Client: What is the target, and where is the site?

Consultant: It is a serine kinase from Eubacteriales, possibly just one domain. The site is a largely helical surface with adjoining loops. Every statement here about structure or binding rests on computation rather than experiment.

Client: The target sequence is: MVKKTVKINTMQEADRFNKICSRFDCDMDLARGKYYVDAKSIMGIFSLDLSETLELVADTDEEEKIEKMFADFIQK

The starting antibody Fv is: VH: EVQLVESGGVLVKPGGSLKLSCAASGFTFSSYFMSWVRQTPEKRLEWVATIDPGGIKKYYTDDVKGRFTVSRDNARNNLFLQMSHLRSEDTGIYYCSRINDYGGFDFWGRGTTLTVSS VL: DIQMTQSPTSLSVSVGETVTITCRISENIFDLFAWYQQKEGKSPQLLVYAVDNLADGVPSRFSGSGSGTQYSLKINSLQSEDFGNYYCQHFIPNTSTFGGGTKVEIK

Folding the sequences together gives this model.
Amino acid sequence: MVKKTVKINTMQEADRFNKICSRFDCDMDLARGKYYVDAKSIMGIFSLDLSETLELVADTDEEEKIEKMFADFIQK
Amino acid sequence: EVQLVESGGVLVKPGGSLKLSCAASGFTFSSYFMSWVRQTPEKRLEWVATIDPGGIKKYYTDDVKGRFTVSRDNARNNLFLQMSHLRSEDTGIYYCSRINDYGGFDFWGRGTTLTVSS
Amino acid sequence: DIQMTQSPTSLSVSVGETVTITCRISENIFDLFAWYQQKEGKSPQLLVYAVDNLADGVPSRFSGSGSGTQYSLKINSLQSEDFGNYYCQHFIPNTSTFGGGTKVEIK
């Protein structure tokens, strides 16, 4: 299970984020507190408050791949 | 089975007000974005409004901003469109529609007809 | 504002012909493009969403394609039940536009 703090600034970035998620075979979620949405659902991502940071929760052990592919979204 | 049933369309004079309702069943209503779309007498489809699952994010086409309010009651599976300052250009068949995970409007009601005329 | 031009406005065709309907938009969209069929006296029905995904129950003779500013719906070997009106749509939550429609009718 890999967890990363991410920021998505625009609907265009949400689309790009969603497409990256769809390239993984594992469960991919975006969380805000105890709210989870399927990150492979573009409308699920649009339901979130994108003005805030979110947590990417990926059911995988490929942390380096996650860091590389989501580099543009990951908060330091 | 997904069902959407619109109601409340009537003949109204210009400047009037009206509330449309859409009763939803057969799916988890509170999980979906919902929209109102109208069809003009010329058969054009015009998006009117979209509301998020939580009923917080509301979006409107420019023509209706300040005049129309979309809302939902997730406990009773109802979608609403409150309209005021109605114009002849608002005449049409009003559909409620469900939006799937990828932006497709995958279920539509049968529509309710609004006529705005002197 | 996104402007959309759907063409042709109407088609007069015979059963078995192949039909292509095209929509051009003034700005790029991000893959939330859909096509709808509306038969006389009925509400619209989703055919294609996200550019090229067929909705459940839609026959494989329908296909969507496109990118950038131009998108198409193709009907291979048109059947008698395919006559009616067709609409394209781009959608994002804060704005959406439908094409002007294409009437497909019997020659």

How do they meet?

Consultant: I number sequentially along each chain, using HC for heavy and LC for light; unlabelled residues are the target's. Both chains cover a hydrophobic patch of Met11, Met43 and Phe46, with Asp15 and Lys19 nearby.

Client: Determine whether binding rises after changing HC aspartate 101 to asparagine.

Consultant: No, predicted binding stays flat, so the start remains the incumbent. This CDR-H3 residue trades its side-chain hydrogen bond to Ser41 for one from its backbone, and keeps its main-chain bonds with Ile42 and Met43. The charge seems dispensable.

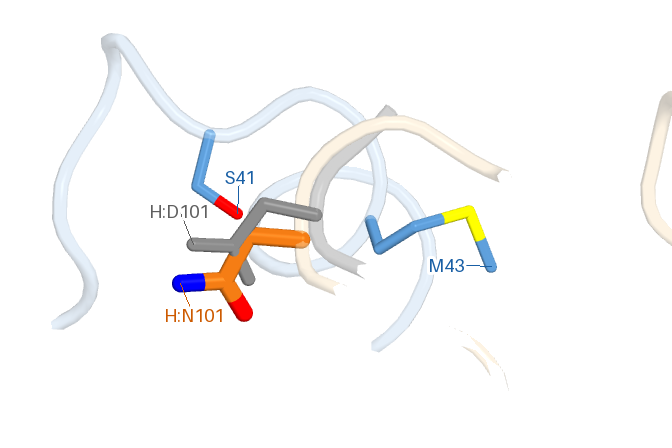
HC aspartate 101 to asparagine beside Ser41 and Met43, with the old side chain gray, the new orange and the target blue. Here and below, any dashes link polar atoms that lie close in one sampled model; some don't hold up in repeat predictions, and the text doesn't count them.

Client: Do HC tyrosine 102 to proline and LC proline 93 to alanine improve complementarity?

Consultant: No, predicted binding worsens greatly, and the mutant cannot be placed reliably. In the incumbent, HC Tyr102 grazes Lys40, Ile42 and Met43, while LC Pro93 rests against Met11 and Phe46. Adding or removing proline could distort either loop.

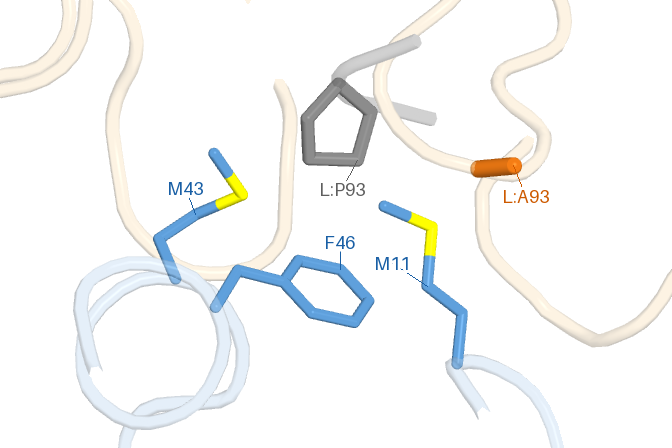
LC proline 93 to alanine, overlaid on the earlier pose, near Met11, Met43 and Phe46.

Client: Do HC proline 53 to phenylalanine and LC phenylalanine 30 to isoleucine reduce binding?

Consultant: No, they greatly increase predicted binding, making this the incumbent. In CDR-H2, HC Phe53 extends proline's Ser47 contact to Gly44, whose missing side chain may leave room for a ring. In CDR-L1, LC Ile30 retains Met11, Gln12 and Asp15 and adds Phe46, although LC Asn94 loosens from Met11. Either substitution could drive the gain.

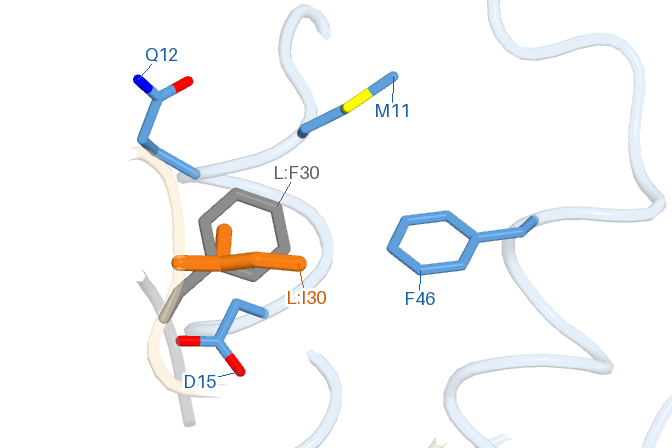
LC phenylalanine 30 to isoleucine among Met11, Gln12, Asp15 and Phe46.

Client: Determine whether binding rises after changing LC proline 93 to valine and LC asparagine 94 to proline.

Consultant: No, it is predicted to fall. These CDR-L3 positions both lose touch with Met11, as does LC Ile30. LC Val93 retains Phe46 and LC Leu32 gains it, but that apparently cannot offset uncovering the methionine.

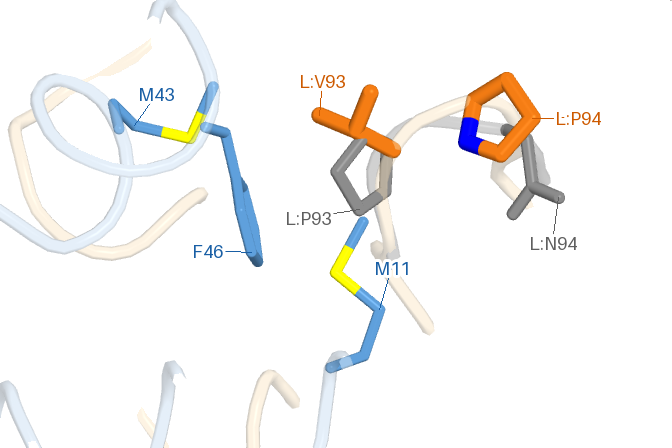
LC proline 93 to valine and asparagine 94 to proline near Met11, Met43 and Phe46.

Client: Does LC asparagine 53 to lysine improve complementarity?

Consultant: No, modelled binding is essentially unchanged, and the incumbent stays. Neither residue makes lasting contact from this CDR-L2 position.

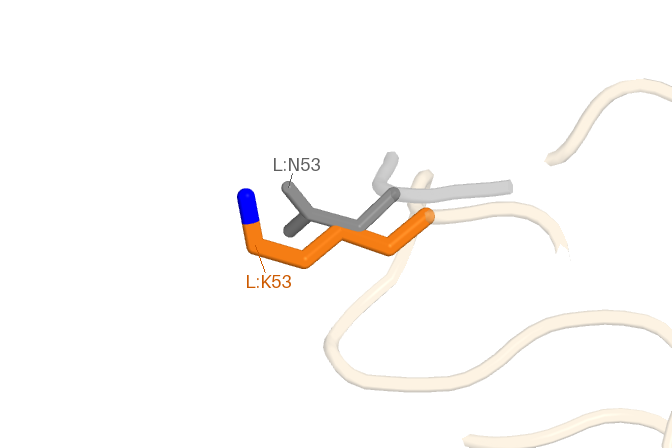
LC asparagine 53 to lysine, with no target residue close enough to draw.

Client: Do HC phenylalanine 33 to tyrosine, HC asparagine 100 to aspartate and LC isoleucine 29 to leucine reduce binding?

Consultant: Yes, they reduce predicted binding. In CDR-H1, HC Tyr33 keeps Met43 and Ser47 and adds a hydrogen bond to the Ser47 backbone. HC position 100 still only brushes Met43, while LC Leu29 gives up Met11 and merely grazes Gln12. Lost packing or the added charge may outweigh the new bond.

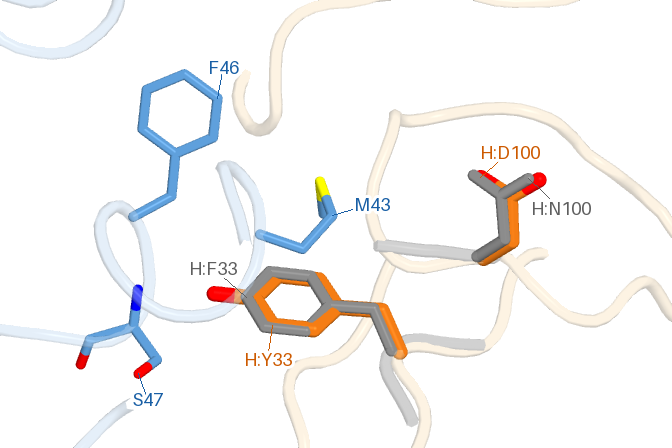
HC phenylalanine 33 to tyrosine and asparagine 100 to aspartate near Met43, Phe46 and Ser47.

Client: Determine whether binding rises after changing HC phenylalanine 53 to histidine, HC aspartate 101 to threonine and LC proline 93 to isoleucine.

Consultant: No, predicted binding falls sharply, with no trustworthy arrangement to inspect. The substitutions alter the residues facing Gly44, the Ser41 loop and Met11 all at once, so the cause is unresolved.

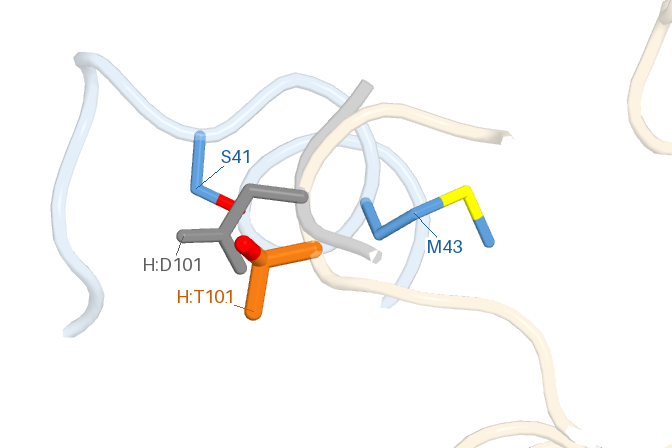
HC aspartate 101 to threonine beside Ser41 and Met43.

Client: Does LC phenylalanine 91 to tryptophan improve complementarity?

Consultant: No, computed binding worsens. Both rings lie against Met43, and HC Phe53 now reaches it too. The contacts don't explain the loss, though the larger ring may crowd CDR-L3.

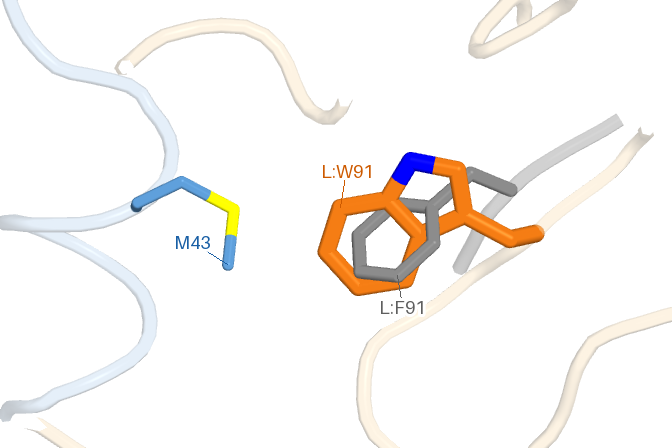
LC phenylalanine 91 to tryptophan against Met43.

Client: Do HC phenylalanine 53 to lysine, HC lysine 57 to tyrosine and LC isoleucine 30 to leucine reduce binding?

Consultant: Yes, the predicted reduction is large. HC Lys53 only skims Gly44 and Ser47. HC Tyr57 forfeits lysine's hydrogen bonds to the Phe46 and Leu48 backbone, just brushing Asp49. LC Leu30 loses Met11 and Gln12, and HC Tyr102 loses a backbone partner in Lys40. The damage may well be cumulative.

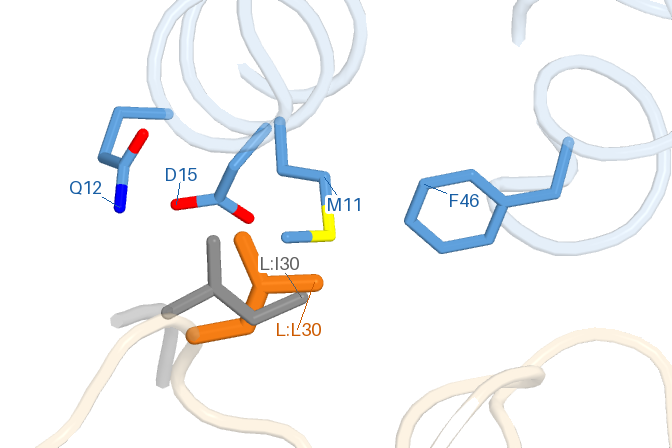
LC isoleucine 30 to leucine among Met11, Gln12, Asp15 and Phe46.

Client: Determine whether binding rises after changing HC phenylalanine 33 to leucine, HC lysine 57 to asparagine and LC proline 93 to valine.

Consultant: No, it is expected to fall steeply, and the mutant's placement is uncertain. Leucine removes the ring over Met43 and Ser47, asparagine may be too short for lysine's backbone partners, and valine earlier missed Met11. Any could contribute.

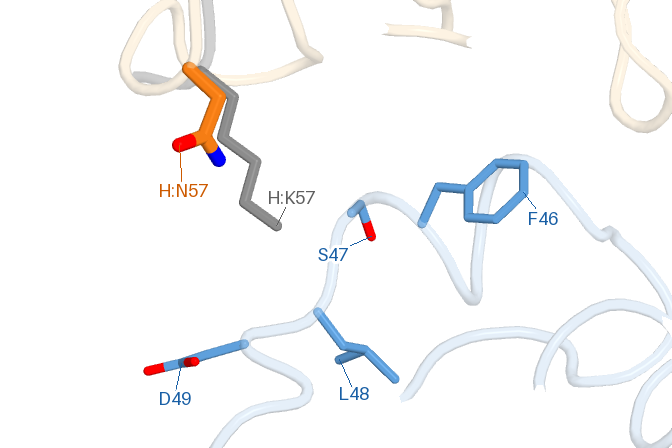
HC lysine 57 to asparagine, overlaid on the earlier pose, near Phe46, Ser47, Leu48 and Asp49.

Client: Do HC phenylalanine 53 to alanine and LC isoleucine 30 to asparagine improve complementarity?

Consultant: No, predicted binding is much worse. HC Ala53 leaves Gly44 and Ser47, and LC Asn30 retains only Asp15. HC Asp101 also loses its side-chain bond to Ser41. New contacts from HC Lys57 to the Ser47 backbone and LC Asp31 to Lys19 apparently cannot replace the hydrophobic cover.

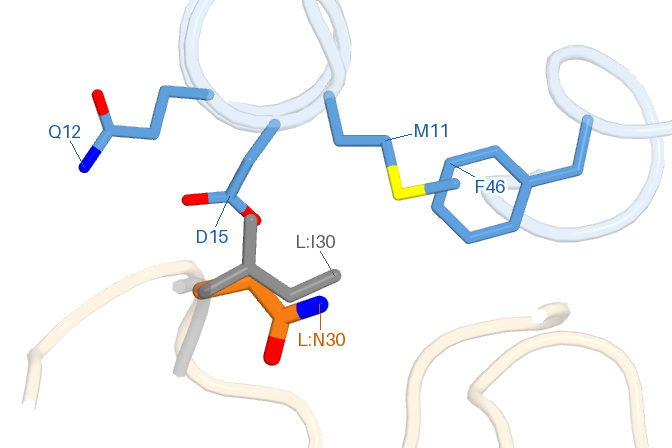
LC isoleucine 30 to asparagine among Met11, Gln12, Asp15 and Phe46.

Client: Does HC tyrosine 102 to glutamine reduce binding?

Consultant: No, it increases predicted binding and becomes the incumbent. Glutamine keeps the hydrogen bond to the Lys40 backbone but loses Ile42, while HC Asp101 now bonds Ser41 through its backbone. The contacts give no clear reason; a slimmer, flexible side chain may let CDR-H3 settle better.

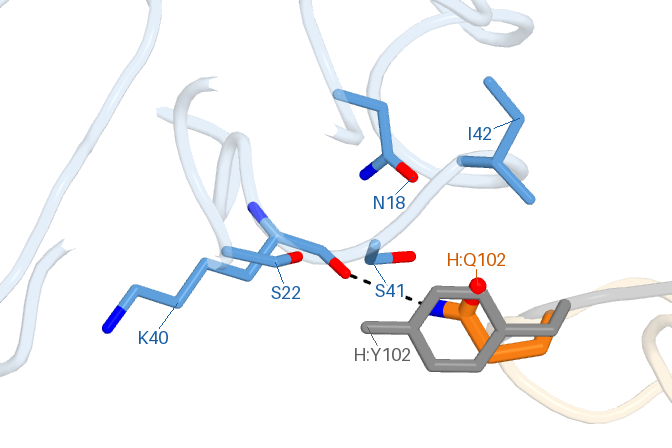
HC tyrosine 102 to glutamine near Asn18, Ser22, Lys40, Ser41 and Ile42.

Client: Determine whether binding rises after changing HC phenylalanine 33 to tryptophan, LC leucine 32 to arginine and LC isoleucine 92 to leucine.

Consultant: Yes, predicted binding rises, and this mutant becomes the incumbent. HC Trp33 keeps Met43 and Ser47, adds Phe46 and hydrogen-bonds to the Met43 backbone, presumably through its ring NH. LC Arg32 preserves leucine's Ile42 contact while forming a salt bridge with Asp15 and a hydrogen bond to Asn18. Neighbouring LC Asp31 gains a Lys19 salt bridge and a bond from its backbone to Asp15. LC position 92 stays against Met11. This mutant alone cannot divide the credit.

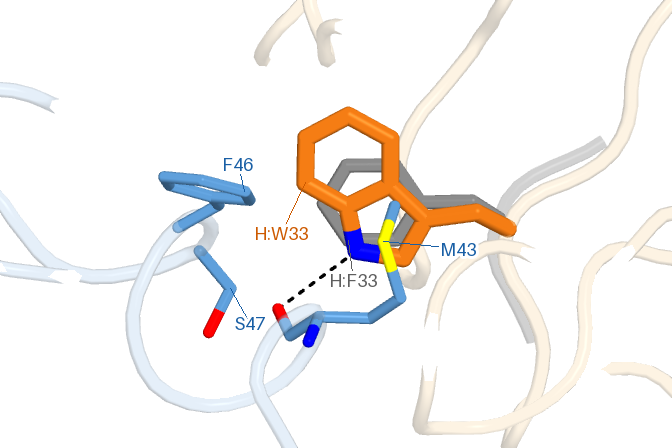
HC phenylalanine 33 to tryptophan against Met43, Phe46 and Ser47.

Client: Does LC arginine 32 to tyrosine improve complementarity?

Consultant: No, modelled binding worsens. Tyrosine touches Ile42 and hydrogen-bonds to Asp15, but the salt bridge and Asn18 bond disappear, along with LC Asp31's links to Asp15 and Lys19. Arginine's charge and reach seem to support that whole network.

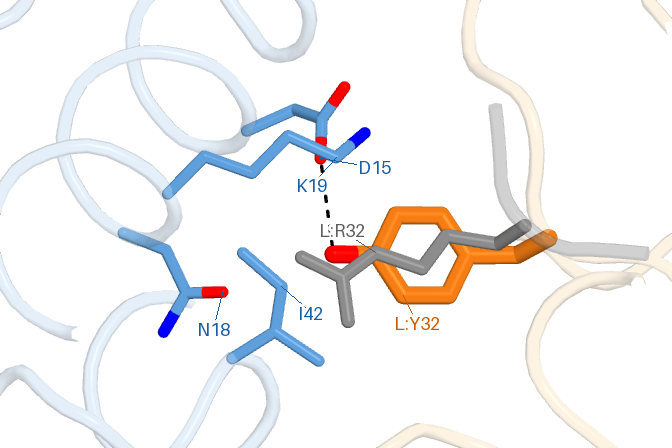
LC arginine 32 to tyrosine among Asp15, Asn18, Lys19 and Ile42.

Client: Does HC aspartate 101 to histidine reduce binding?

Consultant: No, predicted binding holds, and the incumbent stays. The backbone bonds to Ser41, Ile42 and Met43 persist, and HC Phe53 picks up Met43. As with asparagine, the main chain appears to do the work.

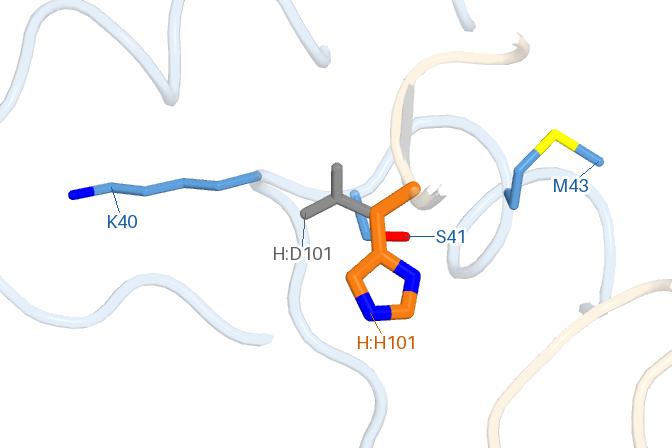
HC aspartate 101 to histidine near Lys40, Ser41 and Met43.

Client: Determine whether binding rises after changing HC isoleucine 99 to valine, HC aspartate 101 to phenylalanine and LC leucine 92 to valine.

Consultant: No, predicted binding plunges, and no dependable complex emerges. The shorter valines may withdraw from Met43 and Met11 respectively, or phenylalanine may disturb the backbone pairing at Ser41 to Met43.

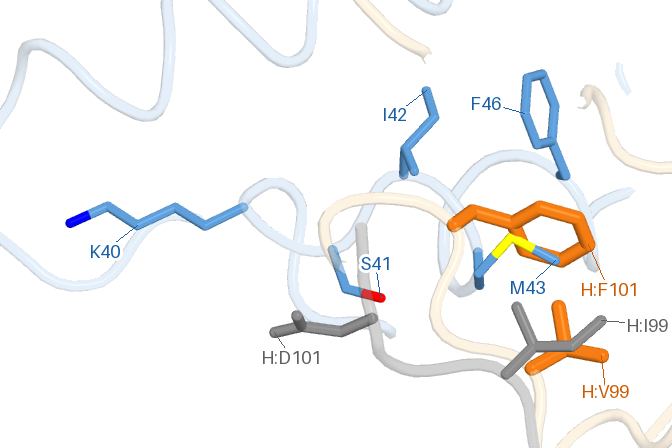
HC aspartate 101 to phenylalanine and isoleucine 99 to valine, overlaid on the earlier pose, near Lys40 through Met43 and Phe46.

Client: Which design is best overall?

Consultant: The one carrying HC Trp33, Phe53 and Gln102 with LC Ile30, Arg32 and Leu92. It has a confidently modelled interface and is predicted to bind far better than the start.

Its sequence is: VH: EVQLVESGGVLVKPGGSLKLSCAASGFTFSSYWMSWVRQTPEKRLEWVATIDFGGIKKYYTDDVKGRFTVSRDNARNNLFLQMSHLRSEDTGIYYCSRINDQGGFDFWGRGTTLTVSS VL: DIQMTQSPTSLSVSVGETVTITCRISENIIDRFAWYQQKEGKSPQLLVYAVDNLADGVPSRFSGSGSGTQYSLKINSLQSEDFGNYYCQHFLPNTSTFGGGTKVEIK

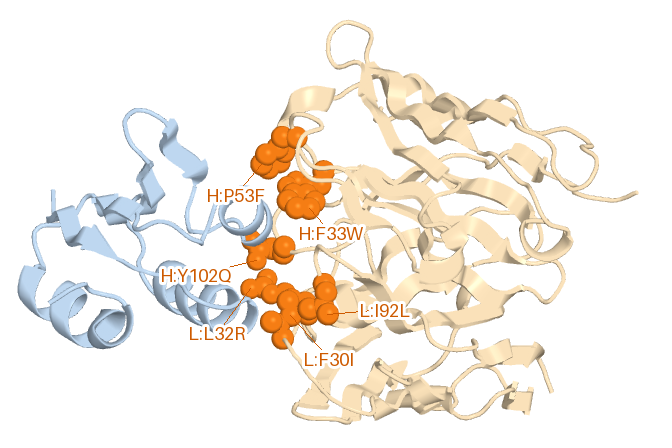
The final complex, with the target pale blue, the binder pale orange and side chains differing from the start as orange spheres.

Client: What does this target want from a binder?

Consultant: The predictions favor hydrophobic cover: HC Trp33, HC Ile99 and LC Phe91 around Met43, HC Phe53 over Gly44 and Ser47, and LC Ile29, Ile30, Leu92 and Pro93 around Met11 and Phe46. They also favor LC Arg32 and Asp31 opposite Asp15 and Lys19, and HC Lys57 and Gln102 bonding to the target's backbone. HC position 101 contributes mainly its backbone, accepting aspartate, asparagine or histidine.

They disfavor tryptophan at LC 91 and tyrosine in place of LC Arg32. Less certainly, since these substitutions come in groups, they disfavor replacing LC Pro93 or HC Lys57, and small or polar residues at HC 53 and LC 30.